A nanobody against a thioesterase-like protein

The target was a fluoroacetyl-CoA-specific thioesterase-like domain-containing protein from Actinomycetes, possibly represented here by a single domain. The site spanned a strand near its amino terminus, a neighboring helix and the loop beyond.

Target sequence: MTAGTLRNRRTVTAEESAERWGNTGLDVLSTPAILGHVEQLCDAAMKPRIAEGQMTVGVAITLHHRAPVRVGRTVEYQVDAPGFARRMEFAFRLLDESGQTVCSGTHERAVIDVDAFKARMADRPVGARPANDVPARMEASG

Starting nanobody: QVQLQESGGGLVQAGGSLRLSCAASGNIFRKSMMGWYRQAPGKEREFVAAITDRGNEMYADSVKGRFTISRDNAKNTVYLQMNSLKPEDTAVYYCASISSNYWGQGTQVTVSS

Computed backbone of the complex, before any changes:
């Protein structure tokens, strides 16, 4: 059985505004804030599924920001947690107060062994490609 | 070494309240999202609530409106206030540092009908 859908209803704050990114006069939920909130939900969903000494890291994201949500309005985040795997793709969406989808996409995360990951980072020469024993790759779709 | 320690569990009648506490070491609390999870007998551990280092709260639908998560950054402590308890809330409750790899040992909450 999959882990199901996690839901988080939030009122958009001034700290989450596009104005923080230099978009003066655009008092709306920013795309970077959406990404951060989605990652938080994905982390929370996967926590019971990872073992001691493991964590998840972001690998990829696709995000379609279709409509604005003003500061002070409510938005609901929904994240569909997949079955457990070493690489997992989460579907997500944001709904406004009318139930209209204002943002959607996918986010891929990978499970890593923390000590092994740190050891490979410490020993990796600049510019070398790691072998296929390091599955994590961070990218944004765009 | 114990890095997260839960307390405050116990037996309570349906409709009652309990407050759970979780003391953490500063290195796993600082700038971390903290959470509460629970595991009933024969079931998988499930999400209950989480709070970011900036105070944004997240809840499972089954507990929203009844449970409140909070944190005291000066005391490196996260709390779960549980109101209007139901028999289905009976579980071992675990504190977690969500972005790190640490769990508490758990505290039993038993809600009698």
């Amino acid at each position: 059985m999959t882990a199901g859908t996690l839901r988080n209803r939030r009122t958009v704050t001034a700290e989450e505004s596009a104005e923080r990114w230099g978009n003066t006069g655009l008092d709306v939920l920013s795309t970077p804030a959406i990404l951060g909130h989605v990652e938080q939900l994905c982390d929370a969903a996967m926590k019971p599924r990872i073992a001691e000494g493991q964590m998840t890291v972001g690998v990829a994201i696709t995000l379609h920001h279709r409509a604005p949500v003003r500061v002070g309005r409510t938005v609901e985040y929904q994240v569909d947690a997949p079955g457990f795997a070493r690489r997992m793709e989460f579907a997500f969406r944001l709904l406004d107060e009318s139930g209209q989808t204002v943002c959607s996409g996918t986010h891929e995360r990978a499970v890593i062994d923390v000590d092994a990951f740190k050891a490979r980072m410490a020993d990796r020469p600049v510019g070398a490609r790691p072998a296929n024993d390091v599955p994590a790759r961070m990218e944004a779709s765009g | 070494q114990v890095q997260l320690q839960e307390s405050g569990g116990g037996l309570v009648q349906a409709g009652g309240s309990l407050r759970l506490s979780c003391a953490a070491s500063g290195n796993i609390f600082r700038k971390s999202m903290m959470g509460w999870y629970r595991q009933a007998p024969g079931k998988e551990r499930e999400f209950v609530a989480a709070i970011t280092d900036r105070g944004n709260e997240m809840y499972a639908d089954s507990v929203k409106g009844r449970f409140t998560i909070s944190r005291d950054n000066a005391k490196n402590t996260v709390y779960l206030q549980m109101n209007s308890l139901k028999p289905e809330d009976t579980a071992v409750y675990y504190c977690a540092s969500i972005s790190s790899n640490y769990w508490g040992q758990g505290t039993q909450v038993t809600v009698s009908s």

None of these binders was made or assayed, and all structures and binding effects are computed. Numbering is sequential along each chain, not by an antibody scheme. Each variant was compared with its parent, the best design up to that point.

The first variant changed binder Glu57 to Asp and Met58 to Lys, both in CDR2. Glu57 had hydrogen-bonded through its backbone to target Asn8, while Met58 lay against target Asn8 and Gln40. Predicted binding was much weaker. No reliable pose emerged, leaving the cause unknown.

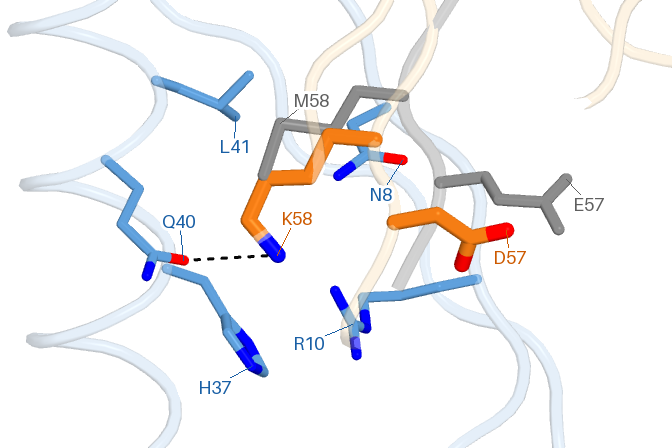
Met58 to Lys and Glu57 to Asp near target Asn8, Gln40 and Leu41, with old side chains gray, new ones orange and target residues blue. Only one of the repeated predictions is pictured each time, with dashes for its possible hydrogen bonds; the description keeps to bonds found in a majority of the models.

Binder Met33 to Arg, in CDR1, was paired with Met58 to Phe. Both methionines had rested on target Gln40. The modelled interaction became far weaker. The binder could not be placed with confidence, and neither edit could be blamed individually.

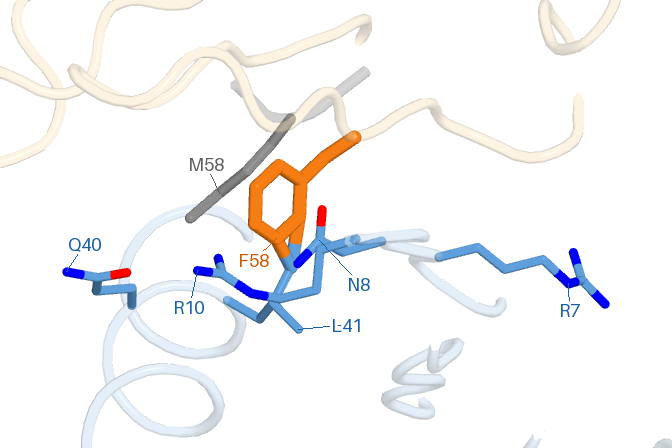
Met58 to Phe near target Asn8, Gln40 and Leu41.

In CDR3, Ser100 to Arg replaced a binder residue whose backbone hydrogen-bonded to target Lys47. The edit was predicted to be harmless, but not helpful. Arg100 found no lasting partner and binder Ser97 also lost its bond to Lys47, though binder Ile98 now leaned on that lysine, perhaps compensating.

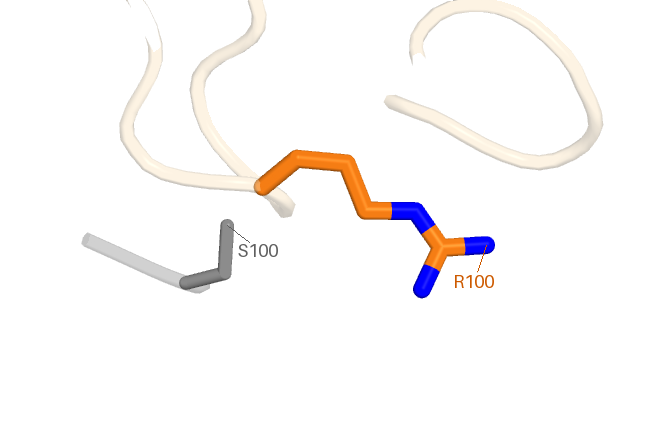
Ser100 to Arg, with no target residue close enough to draw.

Binder Met33 to Ile and Glu57 to His altered the residues touching target Gln40 and Asn8, respectively. Together they were predicted to destabilize the complex greatly. Without a dependable pose, there were no contacts to explain why.

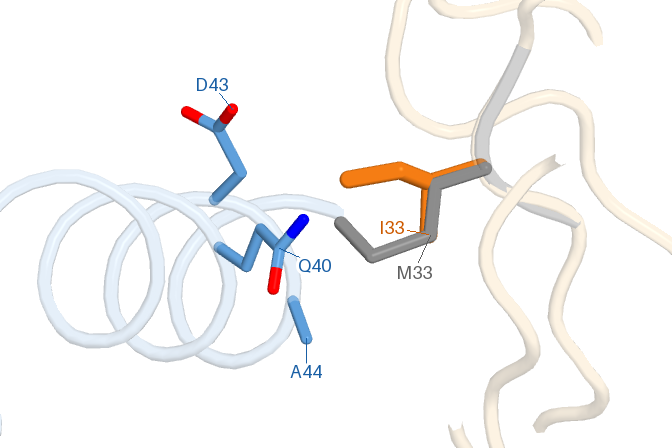
Met33 to Ile, laid onto the parent's pose near target Gln40, Asp43 and Ala44.

Binder Glu57 to Ser changed the backbone partner of target Asn8 on its own. Predicted binding stayed about the same. Ser57 only grazed Asn8, suggesting that the glutamate was dispensable.

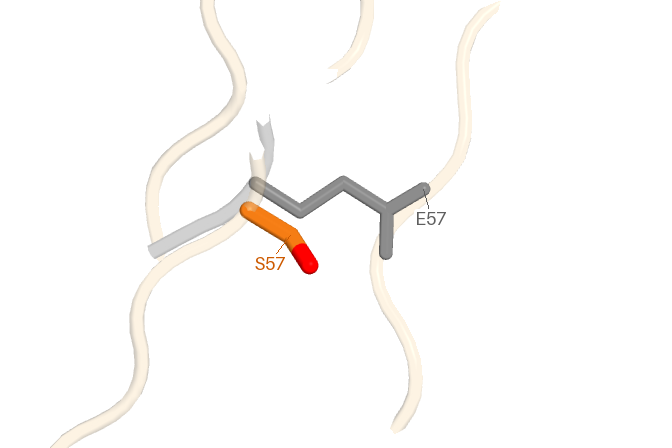
Glu57 to Ser, with no target residue within drawing range.

The next variant combined binder Arg54 to Asn, in CDR2, with Met58 to Glu. Arg54 had formed a salt bridge with target Glu15 while lying near the like-charged Arg20, and Met58 had touched target Asn8 and Gln40. This variant was predicted to bind far more weakly. Its pose was uncertain, although partly burying a carboxylate in place of methionine could plausibly be costly.

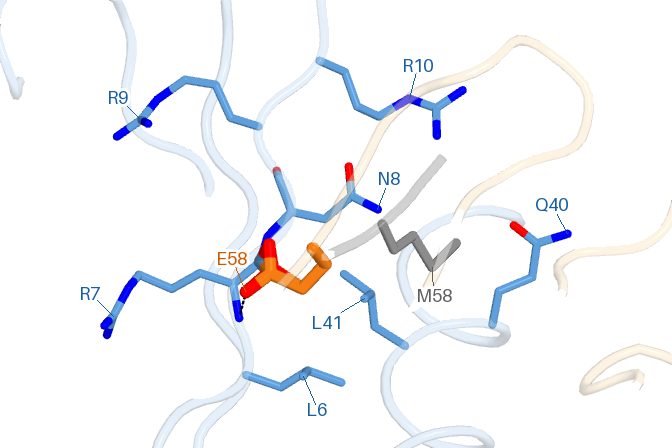
Met58 to Glu near target Leu6, Asn8, Gln40 and Leu41.

Binder Tyr102 to Leu replaced a CDR3 residue that just brushed target Lys47. The modelled interaction was essentially unchanged. Leu102 remained equally peripheral. Binder Ser97 and Ser100 lost their backbone bonds to Lys47 as Ile98 moved against it, so the loop seemed to have comparable ways of meeting this lysine.

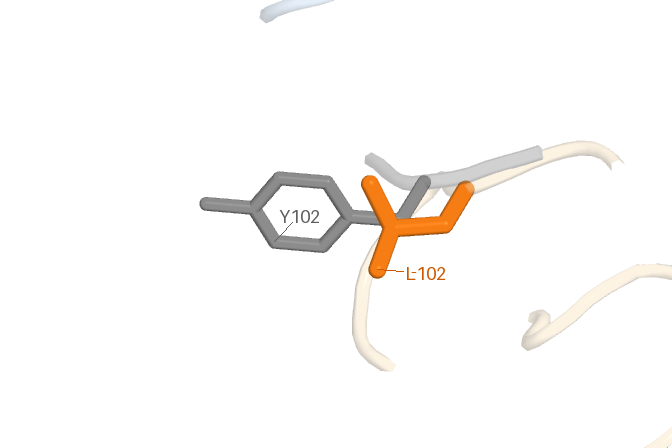
Tyr102 to Leu, with no target residue near enough to show.

Binder Arg54 to Asn was then made alone, removing the charge beside target Glu15 and Arg20. It had little predicted effect. Asn54 kept no persistent contact, so the salt bridge had probably been worth little, perhaps offset by repulsion from Arg20. This pointed to Glu58 as the likely problem in the earlier pair.

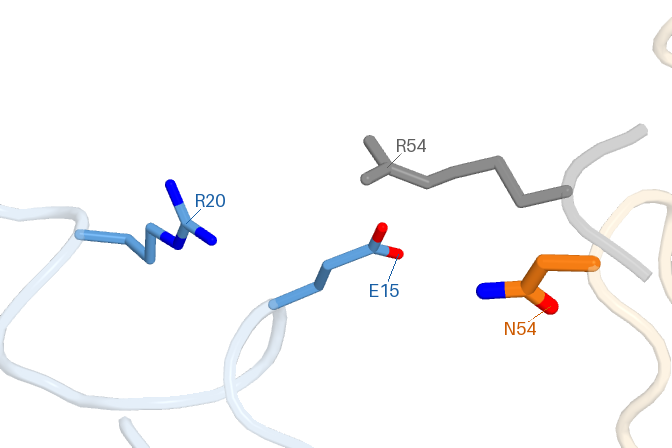
Arg54 to Asn near target Glu15 and Arg20.

Binder Ile28 to Val shortened a CDR1 side chain that had no regular contact with the target. The complex was predicted to be about as stable as before. Val28 also stayed clear of the target, as expected for a position outside the interface.

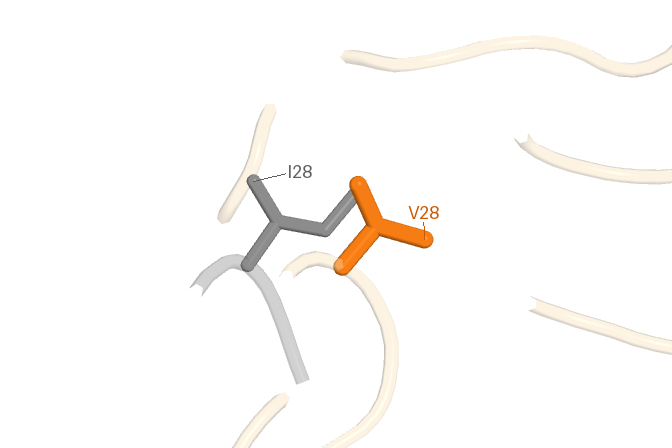
Ile28 to Val, with no target residue close enough to appear.

Binder Met58 to Ile put a branched side chain where methionine had met target Asn8 and Gln40. The variant was predicted to bind much more tightly and became the parent. Ile58 kept the Asn8 contact but exchanged Gln40 for target Leu6 and Leu41. Compact, nonpolar and less flexible than methionine, it probably fitted better into this hydrophobic patch between strand and helix.

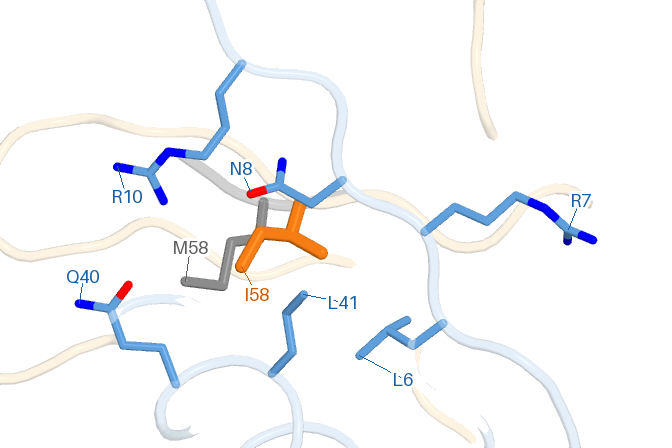
Met58 to Ile near target Leu6, Asn8, Gln40 and Leu41.

On this parent, binder Asn56 to Glu accompanied Glu57 to Tyr in CDR2. Asn56 had hydrogen-bonded to target Asn8 and Arg10 and lain against the arginine, while the Glu57 backbone bonded to Asn8. The modelled interaction weakened sharply. Tyr57 kept the backbone bond. Glu56 still touched Arg10 but lacked the asparagine's hydrogen bonds and sat near target Glu16, where repulsion may have added to the loss.

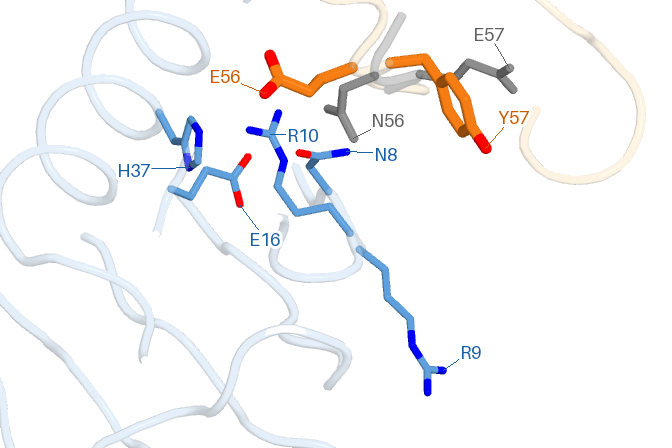
Asn56 to Glu and Glu57 to Tyr near target Asn8, Arg10 and Glu16.

Binder Asn56 to Glu was also combined with Ile58 to Tyr, changing the partner of target Asn8 and Arg10 along with the residue seated on Leu6, Asn8 and Leu41. The pair was predicted to be very harmful. Glu56 formed a salt bridge with Arg10 but remained near target Glu16. Tyr58 hydrogen-bonded to target Gln40 and kept Asn8 and Leu41, yet lost Leu6. The new polar contacts apparently could not replace the parent's fit.

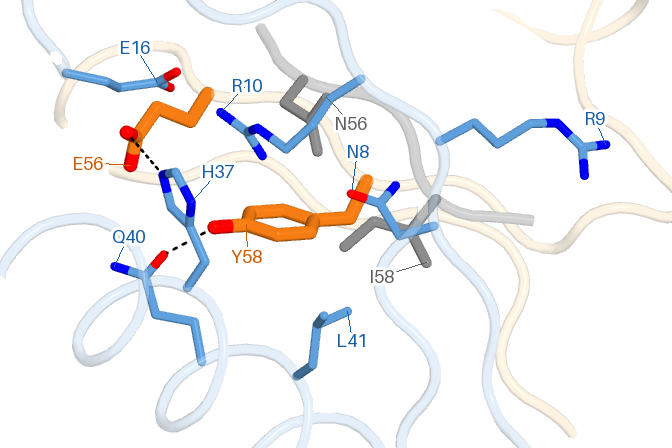
Ile58 to Tyr and Asn56 to Glu near target Arg10, Glu16, Gln40 and Leu41.

Another variant joined binder Met33 to Tyr, at the contact with target Gln40, to Asn56 to Glu, at the contact with Asn8 and Arg10. Weaker binding was predicted. Tyr33 still lay on Gln40 and Glu56 bridged to Arg10, while binder Trp103 lost touch with target Pro48. Every Glu56 variant had given up the hydrogen bond from this position to Asn8, a possible common cause, though the edit was never isolated.

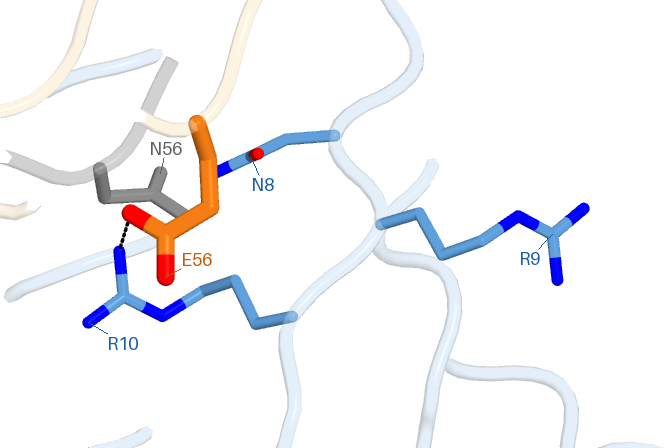
Asn56 to Glu beside target Asn8, Arg9 and Arg10.

Binder Arg54 to Lys came with Asn101 to Leu in CDR3. In this parent Arg54 had no lasting contact, and Asn101 only skimmed target Lys47, Gly53 and Gln54. The edits were predicted to stabilize the complex, and both were carried forward. Lys54 stayed unengaged, whereas Leu101 settled on target Ile50. Elsewhere, binder Tyr59 and Asp61 gained backbone-to-backbone hydrogen bonds with target Arg7 and Thr5, respectively. Nonpolar contact and better strand pairing may both have helped, but neither edit could be credited alone.

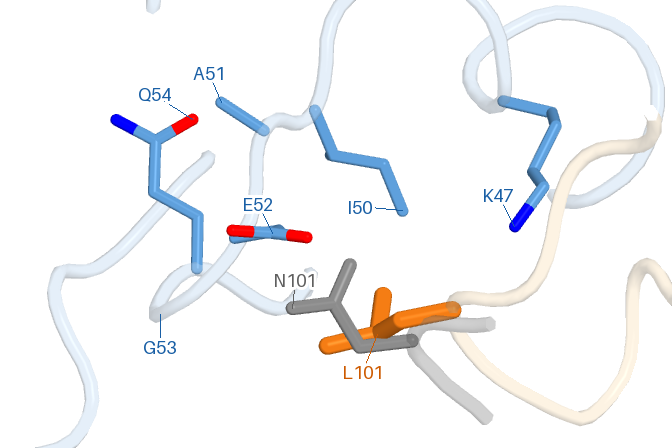
Asn101 to Leu near target Lys47, Ile50, Gly53 and Gln54.

Binder Tyr59 to Trp, in CDR2, and Leu101 to His changed the backbone partner of target Arg7 and the side chain on target Ile50. Predicted binding was little altered. Trp59 kept the backbone bond and spread over target Arg7, Asn8 and Arg9, while His101 touched Glu52 instead of Ile50. Binder Tyr102 gained a backbone bond to target Lys47, and binder Lys64 lost its salt bridge with target Glu76. Gains and losses may have cancelled.

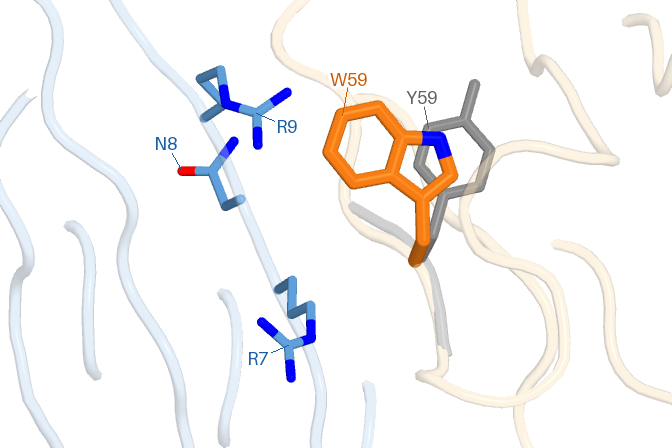
Tyr59 to Trp beside target Arg7, Asn8 and Arg9.

Binder Glu57 to Asp was paired with Tyr59 to Trp, at positions whose backbones bonded to target Asn8 and Arg7. The modelled interaction got weaker. Both bonds survived and Trp59 again covered the strand, but binder Lys64 lost its contacts with target Arg7 and Glu76. Those losses, or aspartate's poor fit to extended backbones, might explain the decline.

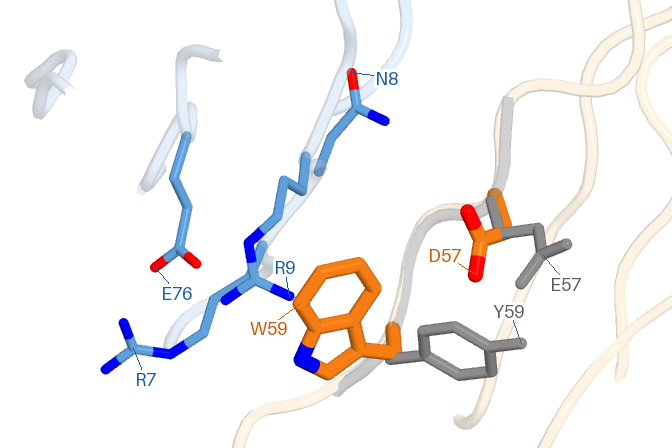
Tyr59 to Trp and Glu57 to Asp near target Arg7, Asn8, Arg9 and Glu76.

The best design overall carried Arg54 to Lys, Met58 to Ile and Asn101 to Leu. It had a confidently modelled interface and was predicted to bind far more tightly than the starting nanobody.

Final sequence: QVQLQESGGGLVQAGGSLRLSCAASGNIFRKSMMGWYRQAPGKEREFVAAITDKGNEIYADSVKGRFTISRDNAKNTVYLQMNSLKPEDTAVYYCASISSLYWGQGTQVTVSS

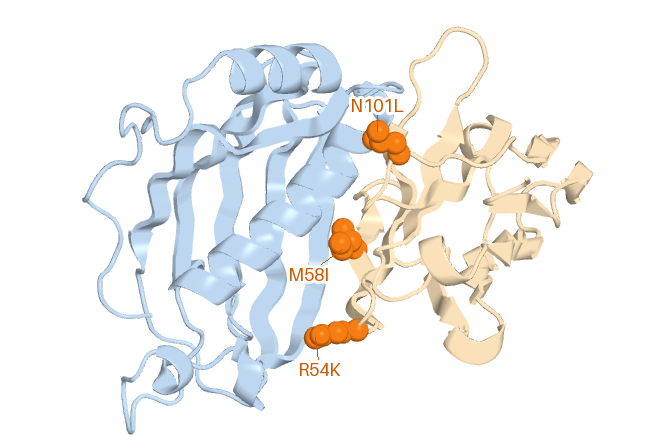
The final complex, with the target pale blue, the binder pale orange and the changed side chains as orange spheres.

Above all, the predictions favored a compact, branched hydrophobic residue at binder position 58, reaching target Leu6 and Leu41. Around it, binder positions 57, 59 and 61 met the target strand through backbone bonds, with Asn56 against target Arg10 and salt bridges from Asp61 to target Arg7 and from Lys64 to target Glu76. Binder Tyr37, Phe47, Ile98 and Trp103 covered the target helix, though they were never varied. Leucine on target Ile50 suited position 101 without proving essential, and the single edits at 28, 54, 57, 100 and 102 made little difference.

The predictions argued against charged or aromatic residues at 58, glutamate at 56, aspartate at 57 and replacing Met33, although all of that evidence came from paired edits. On this target they favored close nonpolar fit and strand pairing over an added salt bridge.